Fitting a nanobody to a tautomerase-like domain

The chemical problem at this site is how to cover greasy patches on a largely helical surface while accommodating the charged and polar side chains among them. The target is a bacterial 4-oxalocrotonate tautomerase-like domain-containing protein, and the binder is a 123-residue nanobody. All structures and binding effects described here come from computation, and none has been measured.

Target sequence: MPYLNARICAPQSPETTNKIADFLTELTAEVLGKKKELTSVAVEYVSANEWFIGGTSLDSQGLATFYLDIKITEGSNTKNQKADYIQKVFAAFESVLGSLNPASYIVIHEVRADSWGYEGATQEFRYIKGKTL

Starting nanobody: QVQLVETGGGLVQAGGSLRLSCAASGSTFSKYSMGWFRQAPGKEREFVATILSAVDLAYYADSVKGRFTISRDNGKNMVYLQMHSLKPEDTAIYYCAATKGGRLFYIESYAYWGQGTQVTVSS

Folding the sequences together gives this model.
């Protein structure tokens, strides 16, 4: 169910891309309780001379960075789960990419259940369908 | 609360091998990422290797990459550092450490530390 978009400023390789997709899928399941088969991850690379932190390009800093945008249904996770997720995902990115600029952001977007879905149905519809009325 | 005890240090000739072990006790070991750090005489404690708790990922300092391998056995609450092709500059006290996450290359991220084990590499 969650959709993840990861933007990466680091040397690109199939091995790196596979590692990122794998740890995002695993951590999203383990920490946020989301189903792996419905976890959608897109990985995009940005050139180091086109990414700026503190007004300086990553090329001149010699550091990697990332930006993770994850969408989940509003109210489906606790504050403690979200804090734990941010902590573990940052650690995983550091272990795959090496030294990171500390201004590498993880943003958890909570989306109202009637405003997104998969397979042509809203998350709200799926919640109601699972109820016995 | 995690308690950590390192073993396996000793004297070895350059080019030799050692295997360090770190036994963990107390809280749930499987929830912690584990790291090895080392401190040579007169130097700051420096990062060596880390292995994550939730995913099968490890990372190595450039100075040891290709020579050292970190591994863990959650069933035995053990972390290992297999060292090959040892050099005199690998001489240091080696420390095992535990963290829940964050910045794995930095000492301040690790809440629990072992006592250290001495590794001495002679020329």
């Amino acid at each position: 169910m969650p959709y993840l978009n990861a933007r990466i400023c680091a040397p690109q390789s199939p091995e790196t891309t596979n590692k990122i997709a794998d740890f995002l899928t695993e951590l999203t399941a383990e920490v946020l309780g989301k189903k792996k088969e419905l976890t959608s991850v897109a990985v995009e690379y940005v050139s180091a001379n086109e990414w700026f932190i503190g007004g300086t390009s990553l090329d001149s800093q010699g550091l990697a960075t990332f930006y993770l945008d994850i969408k989940i249904t509003e109210g489906s996770n606790t504050k403690n789960q979200k804090a734990d997720y941010i902590q573990k995902v940052f650690a995983a990115f550091e272990s795959v990419l090496g030294s990171l600029n500390p201004a590498s952001y993880i943003v958890i977007h909570e989306v109202r259940a009637d405003s997104w879905g998969y397979e042509g149905a809203t998350q709200e519809f799926r919640y109601i369908k699972g109820k016995t009325l | 609360q995690v308690q950590l005890v390192e073993t396996g240090g000793g004297l070895v000739q350059a080019g030799g091998s050692l295997r360090l072990s770190c036994a963990a006790s107390g809280s749930t070991f499987s929830k912690y990422s584990m790291g090895w750090f080392r401190q040579a005489p007169g130097k700051e404690r420096e990062f060596v290797a880390t292995i994550l708790s939730a995913v099968d990922l490890a990372y190595y300092a450039d100075s040891v990459k290709g020579r050292f391998t970190i591994s863990r056995d959650n069933g035995k609450n053990m972390v290992y550092l297999q060292m090959h092709s040892l050099k005199p500059e690998d001489t240091a006290i080696y420390y095992c450490a535990a963290t829940k996450g964050g910045r794995l290359f930095y000492i301040e991220s690790y809440a629990y530390w072992g006592q250290g084990t001495q590794v001495t590499v002679s020329s």

Numbering runs sequentially along each chain, without an antibody scheme. Initially, the binder's CDR2 lies against target F23, E26, L27, A92, S95, V96 and G98, while CDR3 meets target Q87, F90, A91, E94 and G98. Each trial makes one mutation in the template, meaning the best nanobody so far.

Trial 1 is S53I in CDR2, where the serine just grazes target K88. The mutation is computed to be unfavorable. No reliable bound pose emerges, perhaps because a bulky, branched side chain suits this loop position poorly.

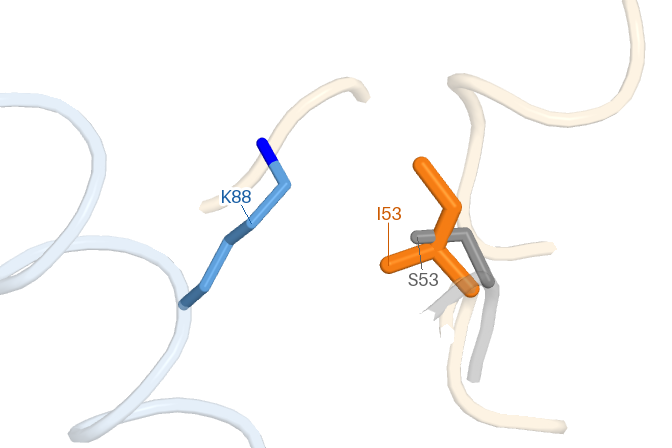
S53I near target K88, overlaid on the template's pose, with the old side chain gray, the new one orange and the target blue. Each close-up shows one of several predicted models, with close polar atoms joined by dashes; a bond that most other predictions lack is treated as absent in the text.

Trial 2, L52I, changes a CDR2 leucine resting on target A92 and S95. The computed effect is unfavorable, and the binder's placement becomes uncertain. Isoleucine is equally greasy but branches nearer the backbone, so shape probably matters here.

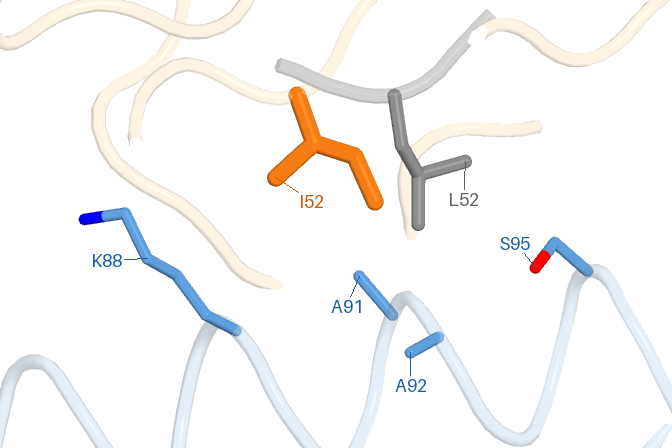
L52I with target K88, A91, A92 and S95.

In trial 3, L57A shortens the CDR2 leucine lying against target F23, A92 and V96. This is computed to be unfavorable. The model settles on no dependable pose, plausibly because a methyl group cannot span that hydrophobic patch.

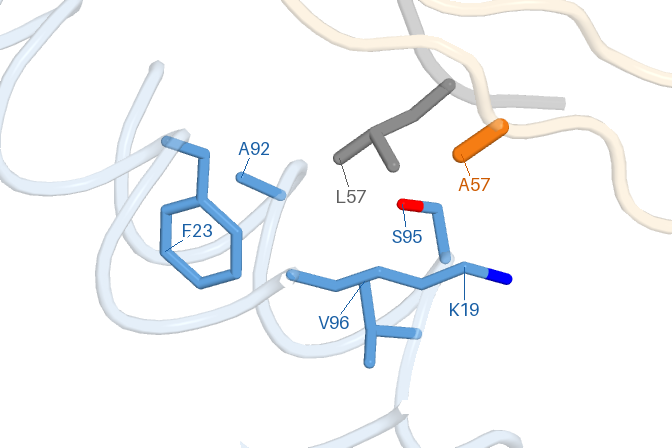
L57A with target K19, F23, A92, S95 and V96.

Trial 4 makes G101L in CDR3, at a glycine that brushes target Q87 and A91. The prediction is unfavorable, with no trustworthy complex. Leucine may crowd the helix or prevent a bend that glycine allows.

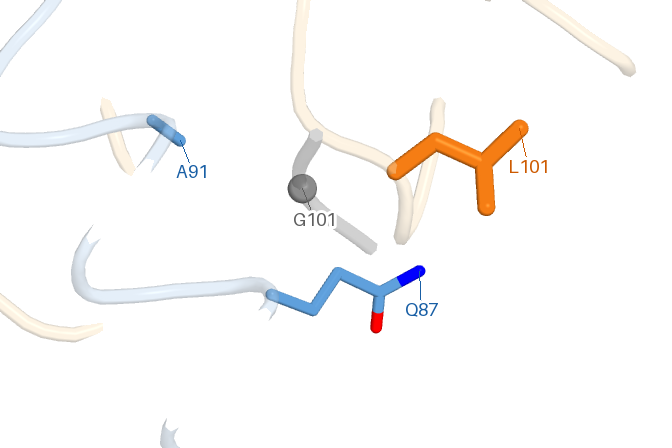
G101L beside target Q87 and A91.

Next door, trial 5 is K100Q, replacing a lysine in faint contact with target Q87 and K88. The swap is computed to be unfavorable and leaves the docking uncertain. Such light contacts do not explain the loss.

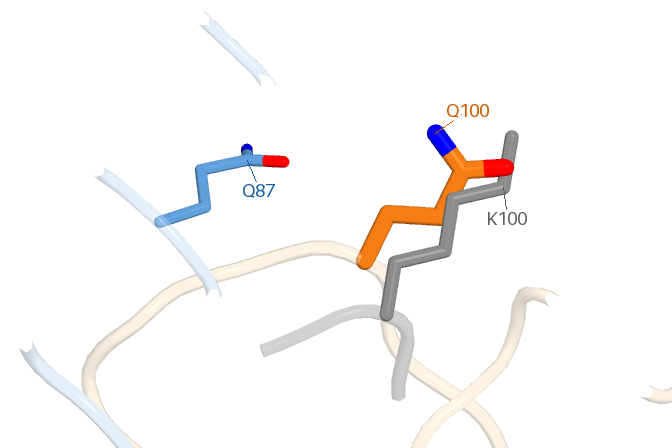
K100Q beside target Q87.

Trial 6, Y59F, removes the hydroxyl from a CDR2 tyrosine lying on target S95 and G98. Computation rates it unfavorable, and no convincing pose remains. The polar tip may suit this edge of the site, although no hydrogen bond was identified for it.

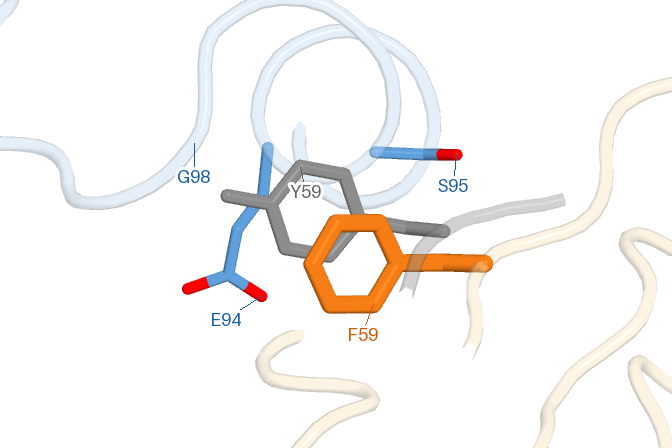
Y59F with target E94, S95 and G98.

Trial 7 puts an aromatic ring in place of the leucine on target A92 and S95, with L52Y. The result is computed to be unfavorable. The binder finds no clear seat, and the ring may be too large for a spot so close to the helix.

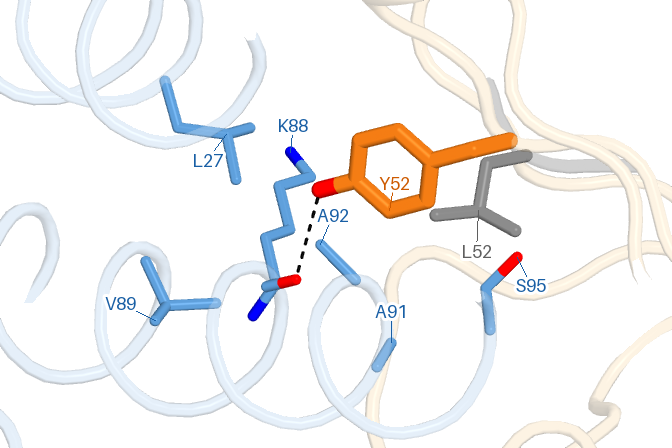
L52Y with target L27, K88, V89, A91, A92 and S95.

Trial 8 is S33A in CDR1, at a serine with no lasting target contact. The mutation is computed to be favorable and joins the template. The alanine makes no steady contact either, but binder L52 now packs against target A91. The benefit is probably indirect, through the way neighboring loops settle.

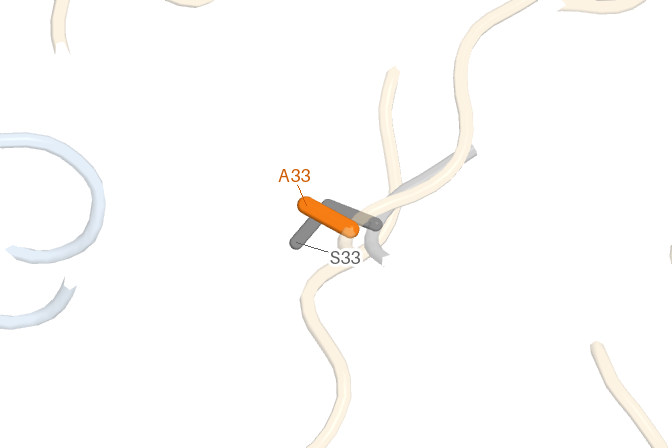
S33A, with no target residue near enough to draw.

In trial 9, R103E reverses the charge of a CDR3 arginine lying against target F90. The computed outcome is strongly unfavorable, with no credible pose. Arginine's long chain and flat cationic end suit an aromatic ring, whereas glutamate is shorter and might be repelled by nearby target E94.

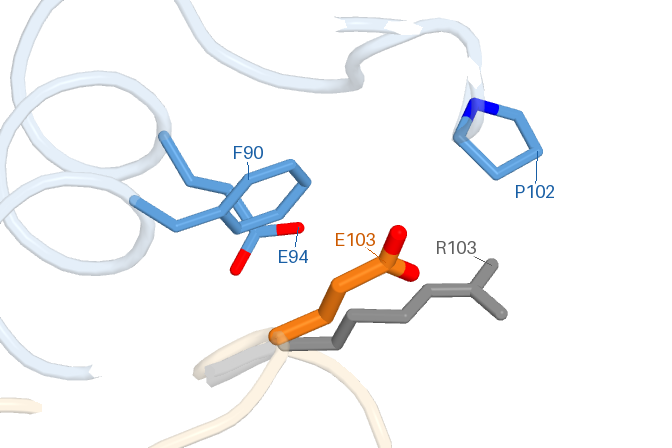
R103E overlaid on the template's pose, with target F90, E94 and P102.

Trial 10 tries L52Y in the template carrying S33A, where the leucine sits on target A91 and A92. This time it is computed to be strongly unfavorable. Again the pose is unresolved, and the three trials at this position suggest a space fitted to leucine's size and branching.

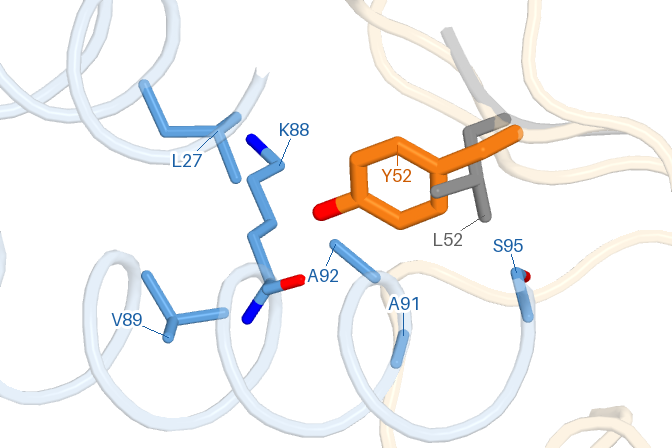
L52Y in the S33A template, with target L27, K88, V89, A91, A92 and S95.

Trial 11, L57V, places a shorter, branched residue where leucine touches target F23, A92 and V96. The prediction is strongly unfavorable, and the complex cannot be placed reliably. Like alanine, valine probably lacks the reach this patch needs.

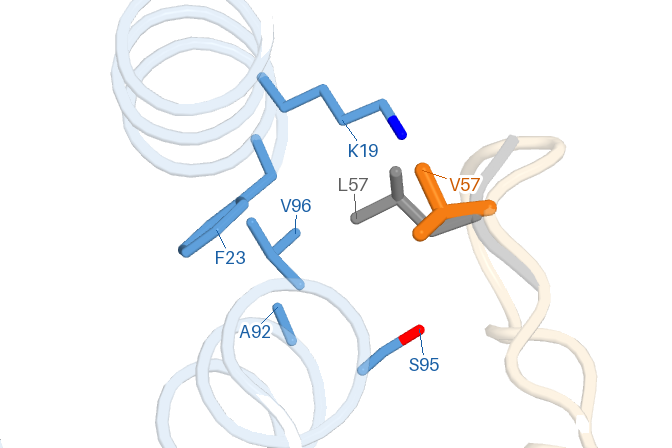
L57V overlaid on the template's pose, with target K19, F23, A92, S95 and V96.

Trial 12 is A54M, lengthening a CDR2 alanine that only skims target L27 and E30. It is computed to be favorable, so the template takes it on. Methionine packs against target L27 and K88. Its flexible, nonpolar chain likely fills spare room between the leucine and the hydrocarbon stem of the lysine.

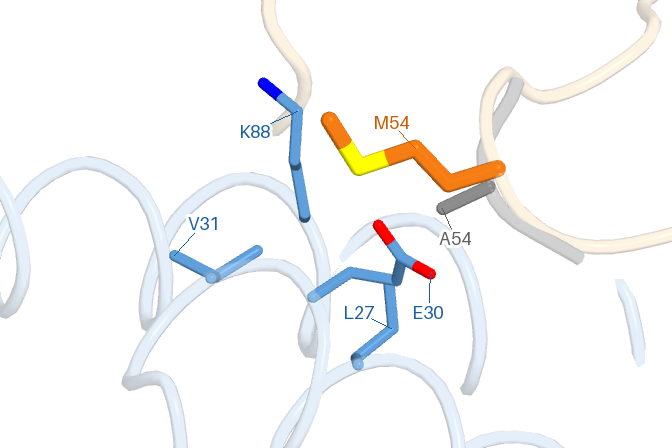
A54M with target L27, E30, V31 and K88.

Trial 13 makes G102W, at a CDR3 glycine whose backbone hydrogen-bonds to the backbone of target Q87. The computed effect is strongly unfavorable. No well-defined pose survives, presumably because an indole cannot fit where the two main chains approach so closely.

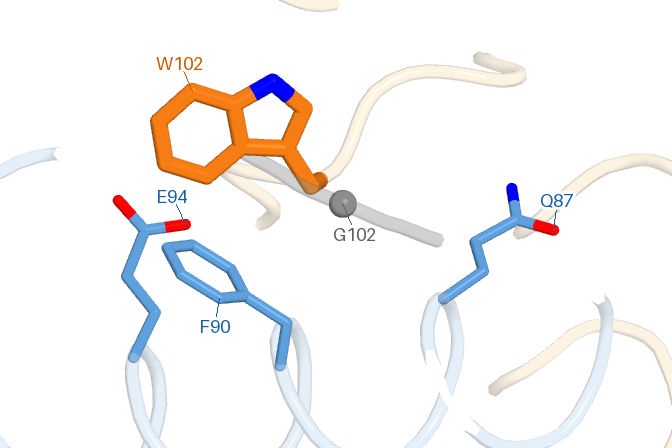
G102W with target Q87, F90 and E94.

Trial 14, G102A, adds only a methyl to that same glycine bonded to target Q87. This is computed to be unfavorable, though less severely. Alanine packs on target F90 and binder R103 gains a backbone hydrogen bond to target E94, but the Q87 bond disappears, as does a backbone hydrogen bond from binder K100 to target K88. Even a small side chain seems to shift the loop, at a cost the new contacts do not repay.

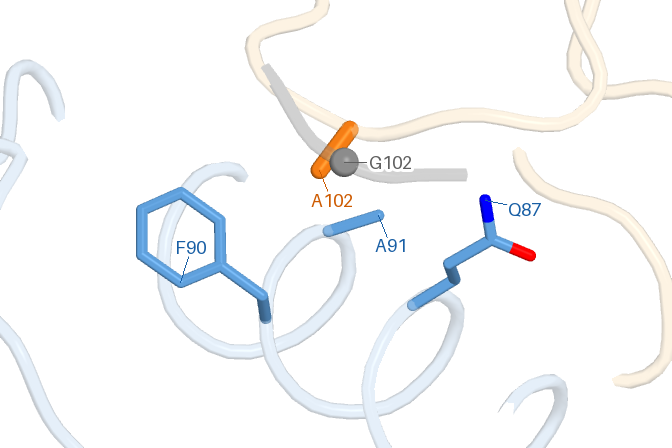
G102A with target Q87, F90 and A91.

In trial 15, F105R replaces a CDR3 phenylalanine lying on target E94 and G98. The change is computed to be favorable and is carried forward. Arginine forms a salt bridge with target E94, and both hydrogen-bonds to and packs against target S99. Binder M54 also gains contact with target E30, and binder Y59 with target E94. A cationic hydrogen-bond donor probably suits this acidic, polar rim better than a bare ring does.

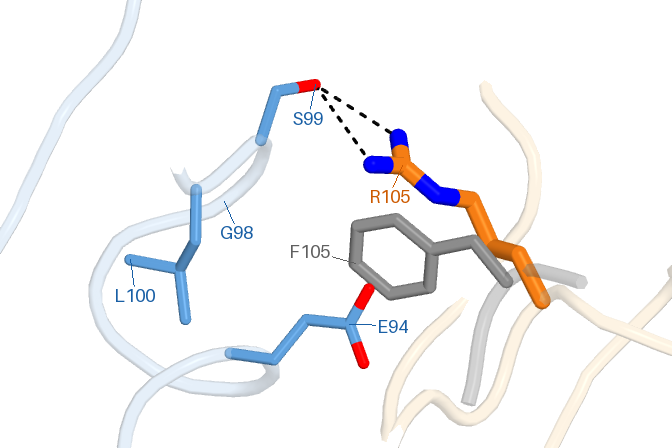
F105R with target E94, G98, S99 and L100.

Trial 16 is S53P, at a serine now lightly touching target L27 and K88. Computation finds it favorable, and it enters the template. Proline merely grazes target K88, so contacts do not account for the gain. Its compact ring may steady CDR2 in a useful shape, which isoleucine, tried in the starting design, would not do.

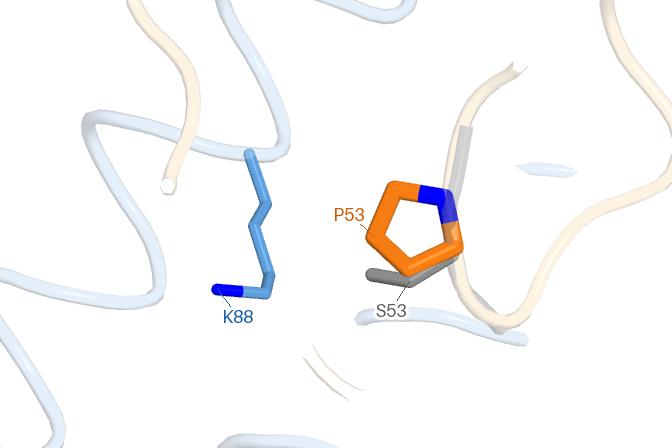
S53P beside target K88.

The best design overall carries S33A, S53P, A54M and F105R. It is computed to be far more favorable than the start, and its interface is predicted with confidence. Binder K31 and K100 both make backbone hydrogen bonds with target K88. R105 is not among this model's steady contacts, so its salt bridge is less certain than trial 15 alone suggests.

Final nanobody: QVQLVETGGGLVQAGGSLRLSCAASGSTFSKYAMGWFRQAPGKEREFVATILPMVDLAYYADSVKGRFTISRDNGKNMVYLQMHSLKPEDTAIYYCAATKGGRLRYIESYAYWGQGTQVTVSS

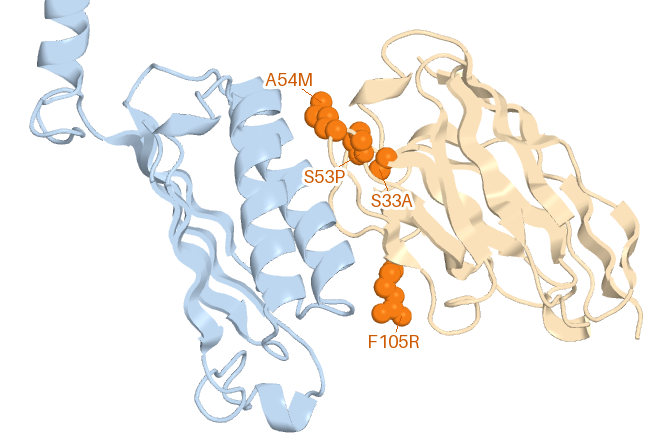
The final complex, with the target pale blue, the binder pale orange and the side chains that differ from the start shown as orange spheres.

For this target, the predictions favor a closely fitted hydrophobic CDR2. That means leucine at binder 52 against target A91 and A92, leucine at 57 across target F23, A92 and V96, and methionine at 54 reaching target L27, E30 and K88. Binder Y59 does better with its hydroxyl, beside target E94, S95 and G98. Binder V55 on target F23 and L27, and binder L104 on target A91 and E94, also carry the interface but were never varied. Alanine at binder 33 and proline at 53 appear to help indirectly.

In CDR3, the predictions favor glycines at 101 and 102, which likely let the backbone bond to target Q87 and K88. They also favor lysine at binder 100, arginine at 103 against target F90, and arginine at 105 near target E94. They disfavor bulk at either glycine, isoleucine at 52 or 53, tyrosine at 52, shorter side chains at 57, and a negative charge at 103.